# Covering a Greasy Site with Charged Edges: A Nanobody Case Study

How does a small protein hold on to a surface that is mostly oily but edged with polar and charged groups? The target is a STAS/SEC14 domain-containing protein from Fulvivirga. Its site offers leucines, phenylalanines, a tryptophan and methionines, with Gln70, Lys105, Arg118 and Arg119 among them. A binder must bury its own oily side chains here without stranding polar groups.

The binder is a nanobody, whose three loops (CDR1, CDR2 and CDR3) do most of the touching. Everything below, shapes and outcomes alike, is calculated; no experiment has tested it. Residues are numbered sequentially along each chain, not by an antibody scheme.

Target sequence: MLNQYLAAKEYLHIDYDEGSQALFVTWLAPAKPEFFKTGMIEVTRSLRHFNTTKVIWDTRKLGILPLETQNWLANIWIYEAIKSGYMYAAFYTPKDFHAELASGKTMNTCINNCANARRAAFFDTLEQAKEWIQQF

Starting binder sequence: QVQLVESGGGLVQAGGSLRLSCAASGYLVIIGAMGWYRQAPGKERELVAGIFGFAGNTYYADSVKGRFTISRDNAKNTVYLQMNSLKPEDTAVYYCAAAGIFGTGNLYWGQGTQVTVSS

A model of the two together, with the target as the first chain:
């Protein structure tokens, strides 16, 4: 499953999975804005280093970010991530709302029919997330 | 403090249309994961439609595909549900819901708005 940790920090693990050719990004705790931003920059660096477009996110412990941090994501990070190759996201989140969205069936259908769309889906098991993201 | 405020519900005849709005504060719609749930009396709350992420990918329950459209206005930080060709079985309280950024944490809920479709 995981090959090895690429970067180990107290709040964030980033691993590369050879099988799916995706980064696994696990948030271990809620992070203050500066730690969060540093970690997300490391994700963009890792995308470039492994030349991959795919991220599996485990953000179950992250929660709602402060609004200032949300704005940074929308206005800064997402553009840097896209430049680094970010295209596909699988979220590991076994919550009712996201589990229904992350059935993958409707999201996969939209992705297959929506040219030039960024693609994301939610899954309640890591195995399902890996199977889905392998197809790209 | 995430706040979600729904509006636009009401009484409408079968075949009619309504547009629901959900104004968000403390939560940035353009990168969020938001959706509409509905709950009819005596039934469980069910996800009707969702909109997610920077690309704005969407989800629809089979029972509403082709009739309902979810959309958002990022400048107004608002999500909409356009409901066309309404049927009596669409009668329910409709709730706006938001998940944590990157799809984590508990759902945050609005107060709900009643939609009643008469035959």
């Amino acid at each position: 499953m995981l090959n090895q940790y690429l970067a180990a920090k107290e709040y964030l693990h980033i691993d590369y999975d050879e099988g799916s050719q995706a980064l696994f990004v696990t948030w271990l705790a809620p992070a203050k804005p500066e730690f969060f931003k540093t970690g997300m920059i490391e994700v963009t660096r890792s995308l470039r280093h492994f030349n991959t477009t795919k991220v599996i996110w485990d953000t179950r412990k992250l929660g709602i970010l402060p609004l200032e941090t949300q704005n940074w994501l929308a206005n800064i990070w997402i553009y840097e991530a896209i430049k680094s190759g970010y295209m596909y996201a699988a979220f590991y989140t076994p919550k009712d709302f996201h589990a229904e969205l992350a059935s993958g069936k409707t999201m996969n259908t939209c992705i297959n029919n929506c040219a030039n769309a960024r693609r994301a889906a939610f899954f309640d098991t890591l195995e399902q997330a890996k199977e889905w993201i392998q197809q790209f | 403090q995430v706040q979600l405020v729904e509006s636009g519900g009401g009484l409408v005849q079968a075949g009619g249309s309504l547009r629901l709005s959900c104004a968000a504060s403390g939560y940035l719609v353009i990168i969020g994961a938001m959706g509409w749930y509905r709950q009819a009396p005596g039934k469980e709350r069910e996800l009707v439609a969702g909109i997610f992420g920077f690309a704005g990918n969407t989800y629809y329950a089979d029972s509403v595909k082709g009739r309902f459209t979810i959309s958002r206005d990022n400048a107004k930080n608002t999500v909409y549900l356009q409901m066309n060709s309404l049927k009596p079985e669409d009668t329910a309280v409709y709730y706006c819901a938001a998940a944590g950024i990157f799809g984590t944490g508990n759902l945050y809920w609005g107060q709900g708005t009643q939609v009643t479709v008469s035959s």

Each round changes the current lead, the best design so far. Try to guess each answer before reading on.

## L107V

What happens when Leu107, in the binder's CDR3, loses a little bulk? It rests against the target's Phe97, and valine is a shorter oily side chain.

Predicted binding is improved, and L107V joins the current lead. Val107 still rests against Phe97, so the listed contacts do not explain the gain.

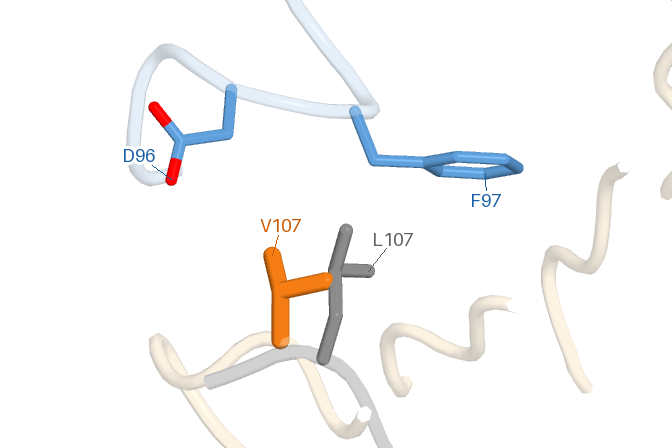
Close-up of L107V near target residues Asp96 and Phe97, with the old side chain gray, the new one orange and the target blue. In every panel, a dashed line is a polar contact in that particular model; the discussion ignores those that don't recur across predictions.

## F52L

Does position 52 in CDR2 need an aromatic ring? Phe52 sits on the target's Ala120 and Phe122, and the edit offers leucine instead.

Predicted binding is unchanged, so the current lead stays as it was. Leu52 keeps Phe122 and swaps Ala120 for Met107, which the binder's Tyr59 now meets too. One oily side chain probably stands in for another here.

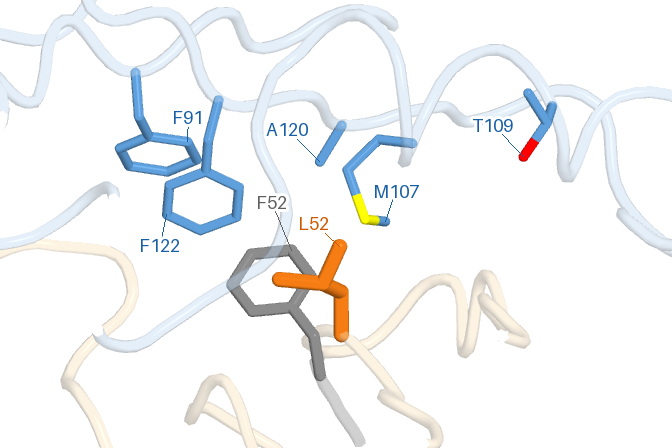
Close-up of F52L with target residues Phe91, Met107, Thr109, Ala120 and Phe122.

## G50M + Y59D + G105W + Y108I

Can four edits in CDR2 and CDR3 rebuild the contacts? Gly50 only grazes the target's Leu101, while Tyr59 covers Leu101 and Lys105. Gly105 lies lightly near Thr59, Arg60 and Pro94, and Tyr108 rests on Ile64.

By the model, this version is about as likely to bind as the current lead, which is kept. Trp105 gains a broad patch from Thr59 to Phe97, including a side-chain hydrogen bond to the backbone of Thr59. Asp59 keeps Lys105, its opposite charge, but loses Leu101; Ile108 has no lasting contact, and Met50 adds little. The binder also shifts, and Val107 leaves Phe97. Gains and losses may cancel, but the edits cannot be judged separately.

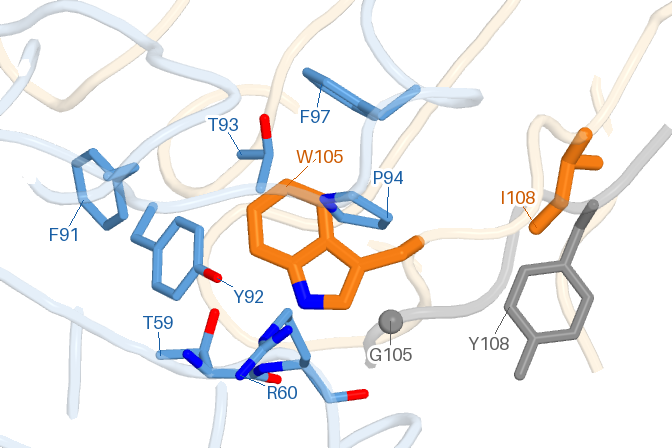
Close-up of G105W and Y108I with target residues Thr59, Arg60, Phe91, Tyr92, Thr93, Pro94 and Phe97.

## Y27G + A33L + F52W + F54D

How much can CDR1 and CDR2 change at once? Tyr27 lightly meets the target's Ile64, Leu67 and Gln70, and Ala33 is close to Phe97, His98, Leu101 and Phe122. Phe52 covers Ala120 and Phe122; Phe54 lies on Ile78.

Predicted affinity falls sharply, and none of the four edits is kept. The model gives no trustworthy placement, so new contacts cannot be read. A charged aspartate facing oily Ile78 is a plausible cost, though the blame may be shared.

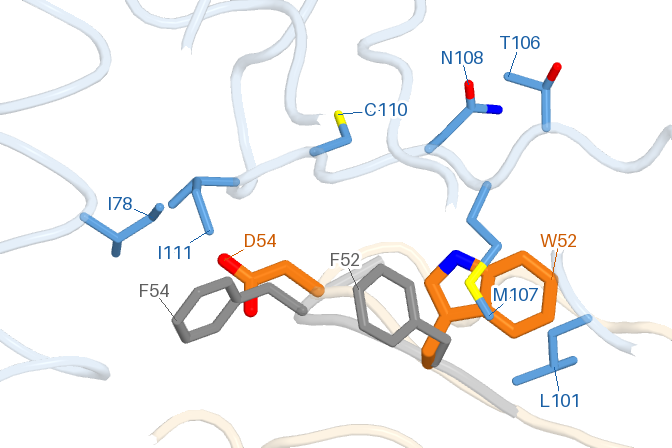
Close-up of F52W and F54D, laid onto the earlier design's pose, with target residues including Ile78, Leu101, Thr106 and Met107.

## F102I

Will a smaller oily side chain do at the tip of CDR3? Phe102 reaches into a cluster of target residues: Met40, Trp57, Leu73 and Phe91.

Predicted binding is weaker, and phenylalanine stays in the current lead. Ile102 holds Phe91 and touches Thr59, to which its backbone also hydrogen-bonds, but Met40, Trp57 and Leu73 are lost. The smaller side chain probably fills less of the oily pocket.

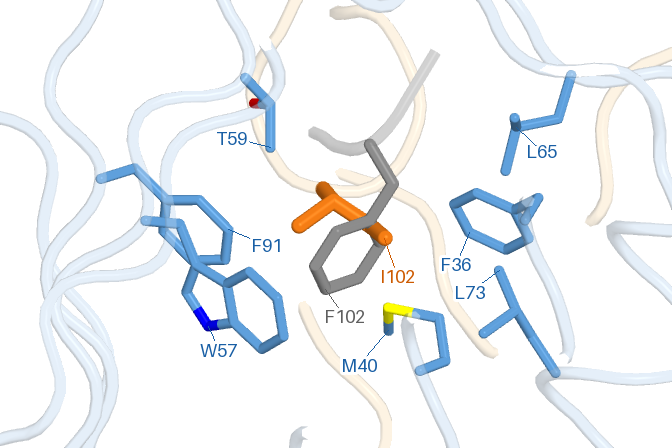
Close-up of F102I with target residues Phe36, Met40, Trp57, Thr59, Leu65, Leu73 and Phe91.

## F102Y

What if the ring at position 102 stays but gains a hydroxyl group? Phe102 still lies among the target's Met40, Trp57, Leu73 and Phe91.

The tyrosine version is far less likely to bind, by the model, and is set aside. No dependable placement emerges, so its contacts stay unknown. The likely problem is a polar group brought into an oily pocket.

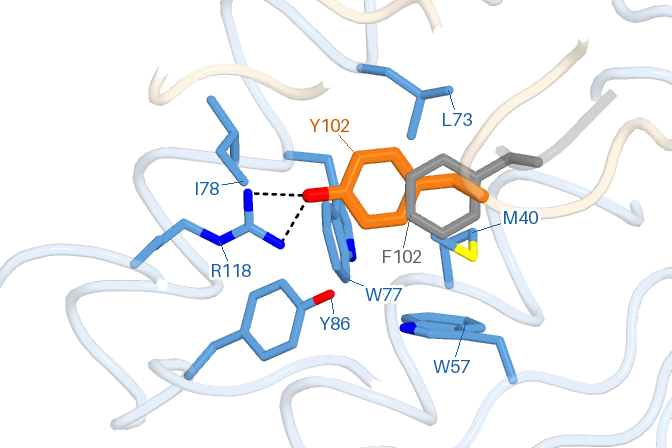
Close-up of F102Y with target residues Met40, Trp57, Leu73, Trp77, Ile78, Tyr86 and Arg118.

## I31M

Does CDR1 prefer a branched side chain or a longer, more flexible one? Ile31 touches the target's Gln70, Leu73 and Ala74, and methionine is the alternative.

Predicted binding is reduced, and Ile31 remains. Met31 keeps Leu73 and Ala74 but loses Gln70. Both side chains are oily, so shape is a likelier reason than polarity.

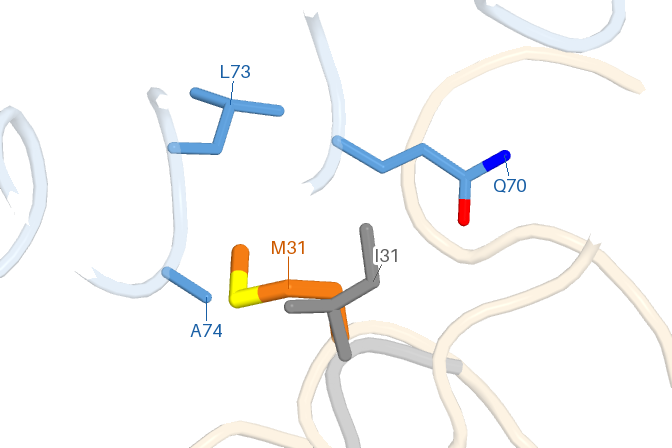
Close-up of I31M with target residues Gln70, Leu73 and Ala74.

## A99S

Can a small polar side chain replace a small oily one at the start of CDR3? Ala99 sits against the target's Phe97 and His98.

Predicted affinity holds level, and the current lead does not change. Ser99 makes no lasting contact. Nearby, the binder's Ile101 gains Phe122 while its Phe102 loses Phe91, so small shifts may balance out.

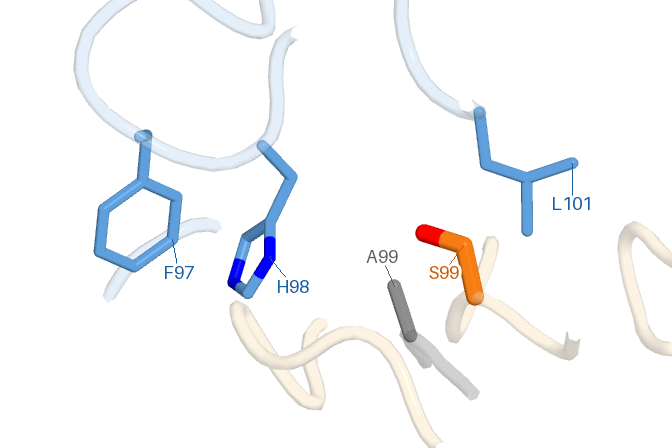
Close-up of A99S with target residues Phe97, His98 and Leu101.

## A55F

Is there room for a large ring on CDR2? Ala55 merely skims the target's Thr109, and phenylalanine reaches much further.

By the model, the new version is more likely to bind, and A55F becomes part of the current lead. Phe55 now covers Tyr86, Met87, Arg118 and Arg119, while the binder's Tyr108 lets go of Ile64. The added aromatic surface probably outweighs that loss.

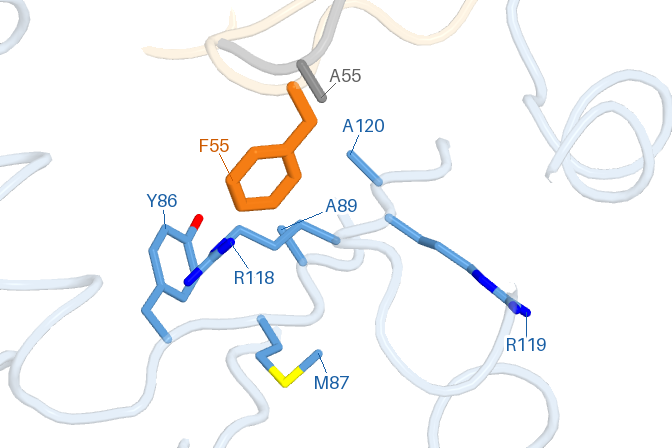
Close-up of A55F, with the old binder laid onto the new pose and target residues Tyr86, Met87, Ala89, Arg118, Arg119 and Ala120.

## F52W + F55Y + I101Y + V107L

Can more bulk and two hydroxyl groups help? Phe52 now touches the target's Leu101 and Phe122, and Phe55 covers Tyr86, Met87, Arg118 and Arg119. Ile101 meets Phe91 and Phe122 while its backbone hydrogen-bonds to Thr59. Val107, which would return to leucine, rests on Phe97.

Predicted binding is much weaker, and all four edits are dropped. With no reliable placement, there are no contacts to compare. Extra size and polarity may disturb a packed oily surface, but this round cannot say where.

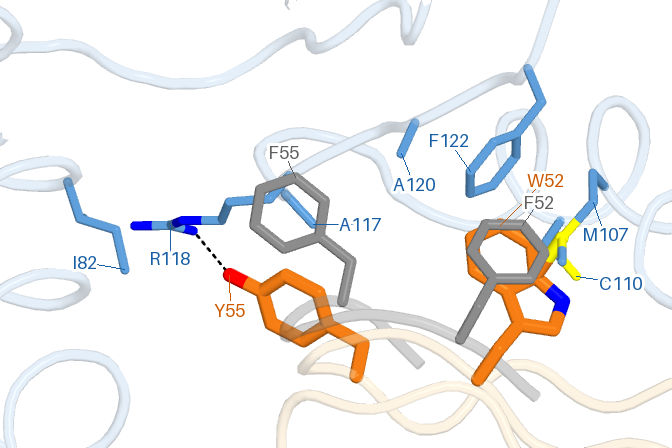
Close-up of F55Y and F52W with target residues including Met107, Arg118, Ala120 and Phe122.

## G103W

What does a very large side chain do where there was none? Gly103, in CDR3, passes lightly by the target's Leu62, Gly63 and Ile64.

Predicted binding is reduced, and the glycine is kept. Trp103 does make new contacts, with Gly63, Ile64, Leu65 and Gln70. Yet the binder's Gly26 loses its backbone hydrogen bond to Gln70, Tyr27 loses Ile64, and Phe102 loses Thr59. The bulk probably crowds out neighbors that were already useful.

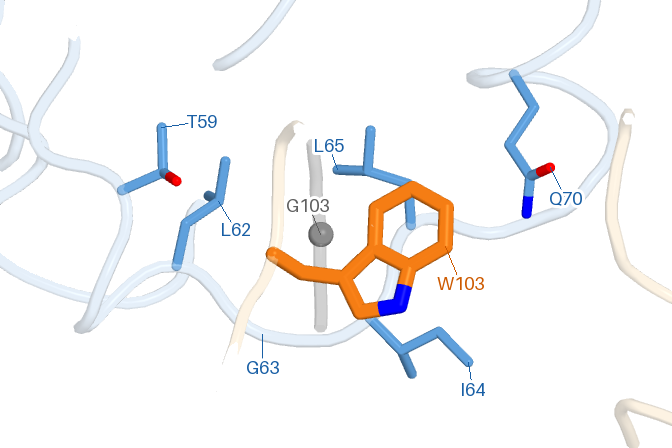
Close-up of G103W with target residues Thr59, Leu62, Gly63, Ile64, Leu65 and Gln70.

## Y27Q

Can a polar, ring-free side chain serve at the edge of CDR1? Tyr27 lies on the target's Ile64, and glutamine would take its place.

Predicted affinity falls by a large margin, so Tyr27 stays. The model cannot settle on a placement. Glutamine has no aromatic face to offer oily Ile64, which may be part of the cost.

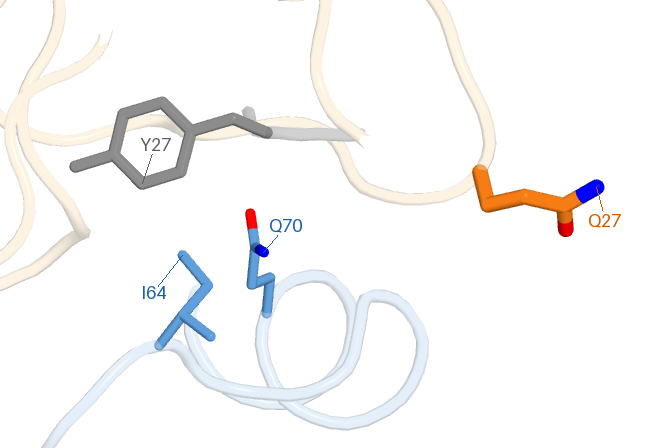
Close-up of Y27Q, laid onto the earlier design's pose, with target residues Ile64 and Gln70.

## L28W + F52L + F54M + I101D

Do four edits spread over all three loops work together? Leu28 touches the target's Leu67, Gln70 and Asn71, with a backbone hydrogen bond to Gln70. Phe52 covers Leu101 and Phe122, Phe54 lies on Ile78, and Ile101 meets Phe91 and Phe122 with a backbone hydrogen bond to Thr59.

This combination is far less likely to bind, by the model, and the current lead stands. No placement can be trusted. Asp101 would set a charge beside two phenylalanines, a plausible cost, but the round does not isolate it.

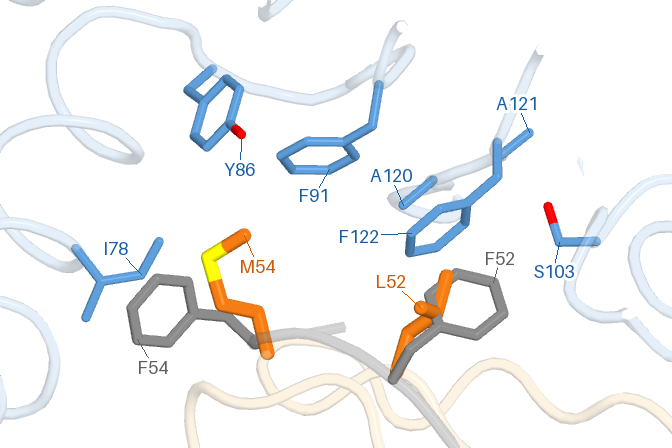
Close-up of F54M and F52L, laid onto the earlier design's pose, with target residues including Ile78, Tyr86, Phe91, Ala120 and Phe122.

## I101Y

What does tyrosine do at position 101 on its own? Ile101 touches the target's Phe91 and Phe122, and its backbone hydrogen-bonds to Thr59.

Predicted binding is much weaker, and Ile101 remains. Tyr101 has only faint contact with Thr59 and Ile64, and the hydrogen bond is gone. The binder's Tyr59 trades Leu101 for Thr106, and Phe102 loses Met40. The larger, more polar side chain probably fits this spot poorly.

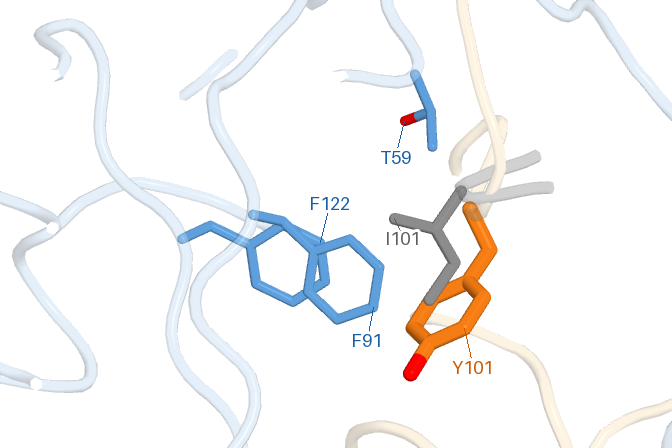
Close-up of I101Y with target residues Thr59, Phe91 and Phe122.

## I101F

Does removing the hydroxyl group make a ring acceptable there? The edit again replaces Ile101, with its contacts to the target's Phe91 and Phe122 and its backbone hydrogen bond to Thr59.

Predicted affinity falls, though less steeply than with tyrosine, and isoleucine is kept. Phe101 turns to Leu62, Leu65 and Leu73, giving up the old contacts and the hydrogen bond. The binder's Tyr108 regains Ile64, but Phe55 loses Met87. Since this ring is oily, size is probably part of the problem.

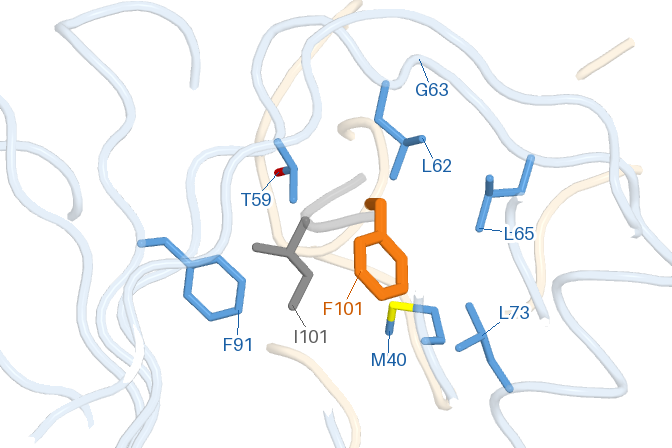
Close-up of I101F with target residues Met40, Thr59, Leu62, Gly63, Leu65, Leu73 and Phe91.

## I31N + F55Y + Y59F + F102M

Can these positions trade polarity and rings among themselves? Ile31 now touches the target's Gln70, and Phe55 covers Tyr86, Met87, Arg118 and Arg119. Tyr59 sits on Leu101, and Phe102 fills the space between Met40, Trp57, Thr59, Leu73 and Phe91.

Predicted binding is sharply reduced, and nothing is carried forward. The placement is too uncertain to read. Losing the ring at 102 may contribute, but the other three edits could matter as well.

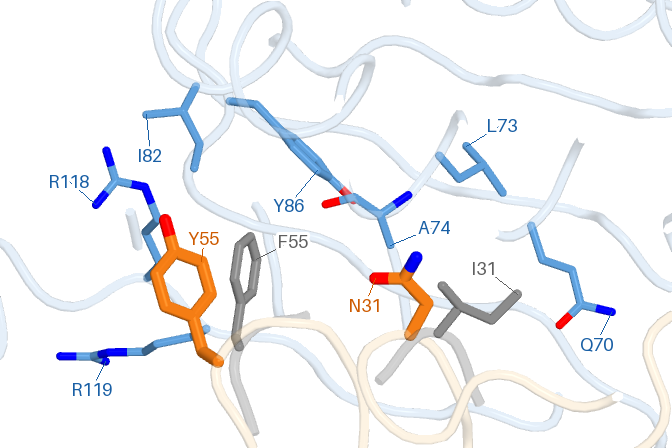
Close-up of F55Y and I31N, laid onto the earlier design's pose, with target residues including Gln70, Leu73, Tyr86, Arg118 and Arg119.

## I31V + N57D + I101P + T104S

What do four modest changes in size and charge add up to? Ile31 touches the target's Gln70, and the side chain of Asn57 hydrogen-bonds to the backbone of Ala120. Ile101 meets Phe91 and Phe122, with its backbone hydrogen bond to Thr59. Thr104 lies loosely near Thr59, Gly63 and Ile64.

Predicted binding is stronger, and all four edits enter the current lead. Val31 keeps Gln70, and Ser104 settles on Gly63. Pro101 keeps Phe91 and the hydrogen bond but loses Phe122. Asp57 keeps its hydrogen bond and adds Thr109, Arg119 and Ala120. Its negative charge near Arg119 probably helps, though the gain belongs to the set.

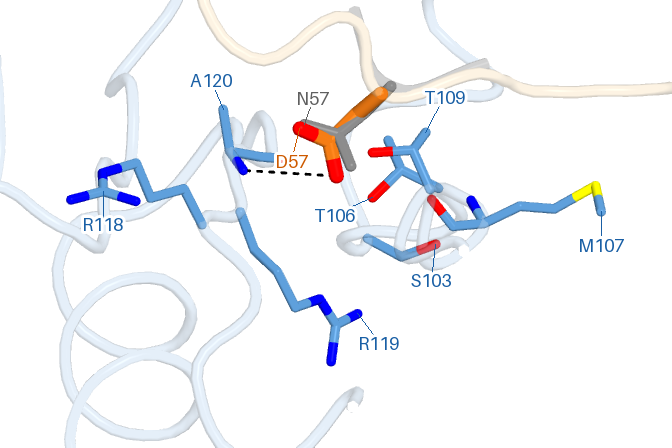
Close-up of N57D with target residues including Thr106, Met107, Thr109, Arg118, Arg119 and Ala120.

## The best design

The best design overall is this last lead, which carries L107V, A55F, I31V, N57D, I101P and T104S. By the model, it is far more likely to bind than the starting binder.

Best binder sequence: QVQLVESGGGLVQAGGSLRLSCAASGYLVIVGAMGWYRQAPGKERELVAGIFGFFGDTYYADSVKGRFTISRDNAKNTVYLQMNSLKPEDTAVYYCAAAGPFGSGNVYWGQGTQVTVSS

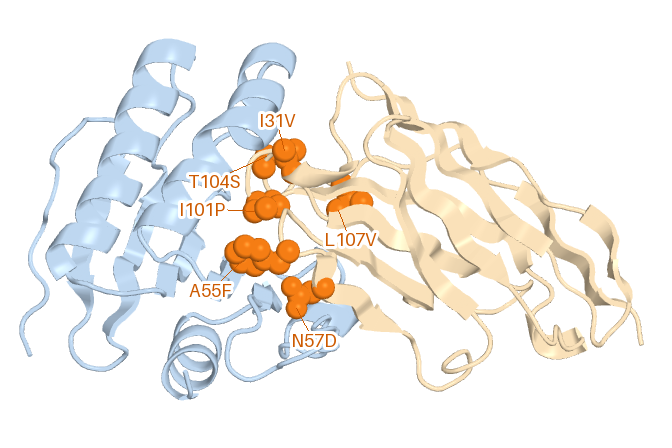
The whole final complex, with the target pale blue, the binder pale orange and the side chains that differ from the start as orange spheres.

## What this target wants from a binder

The predictions favor an oily, aromatic core. Position 102 carries much of it: phenylalanine fills the pocket around Met40, Trp57 and Leu73, while isoleucine does worse and tyrosine much worse. Phenylalanine at 55 improves on alanine by covering Tyr86, Met87 and the two arginines. Position 52 seems more tolerant, since leucine alone matches phenylalanine.

Around that core, fit matters. Position 101 favors a compact side chain that keeps the backbone hydrogen bond to Thr59; both rings tried alone there lower predicted binding. Proline is acceptable within a successful set, but is untested alone. Position 31 favors isoleucine over methionine, with valine accepted in that same set. Position 103 is best left as glycine, and Tyr27 is better kept than exchanged for glutamine.

At the charged edge, aspartate at 57, near Arg119, is promising but not isolated. What to avoid is polarity in the pocket at 102 and bulk at 101 or 103. New contacts alone are no guarantee: Trp103 gains several, yet its predicted binding still falls.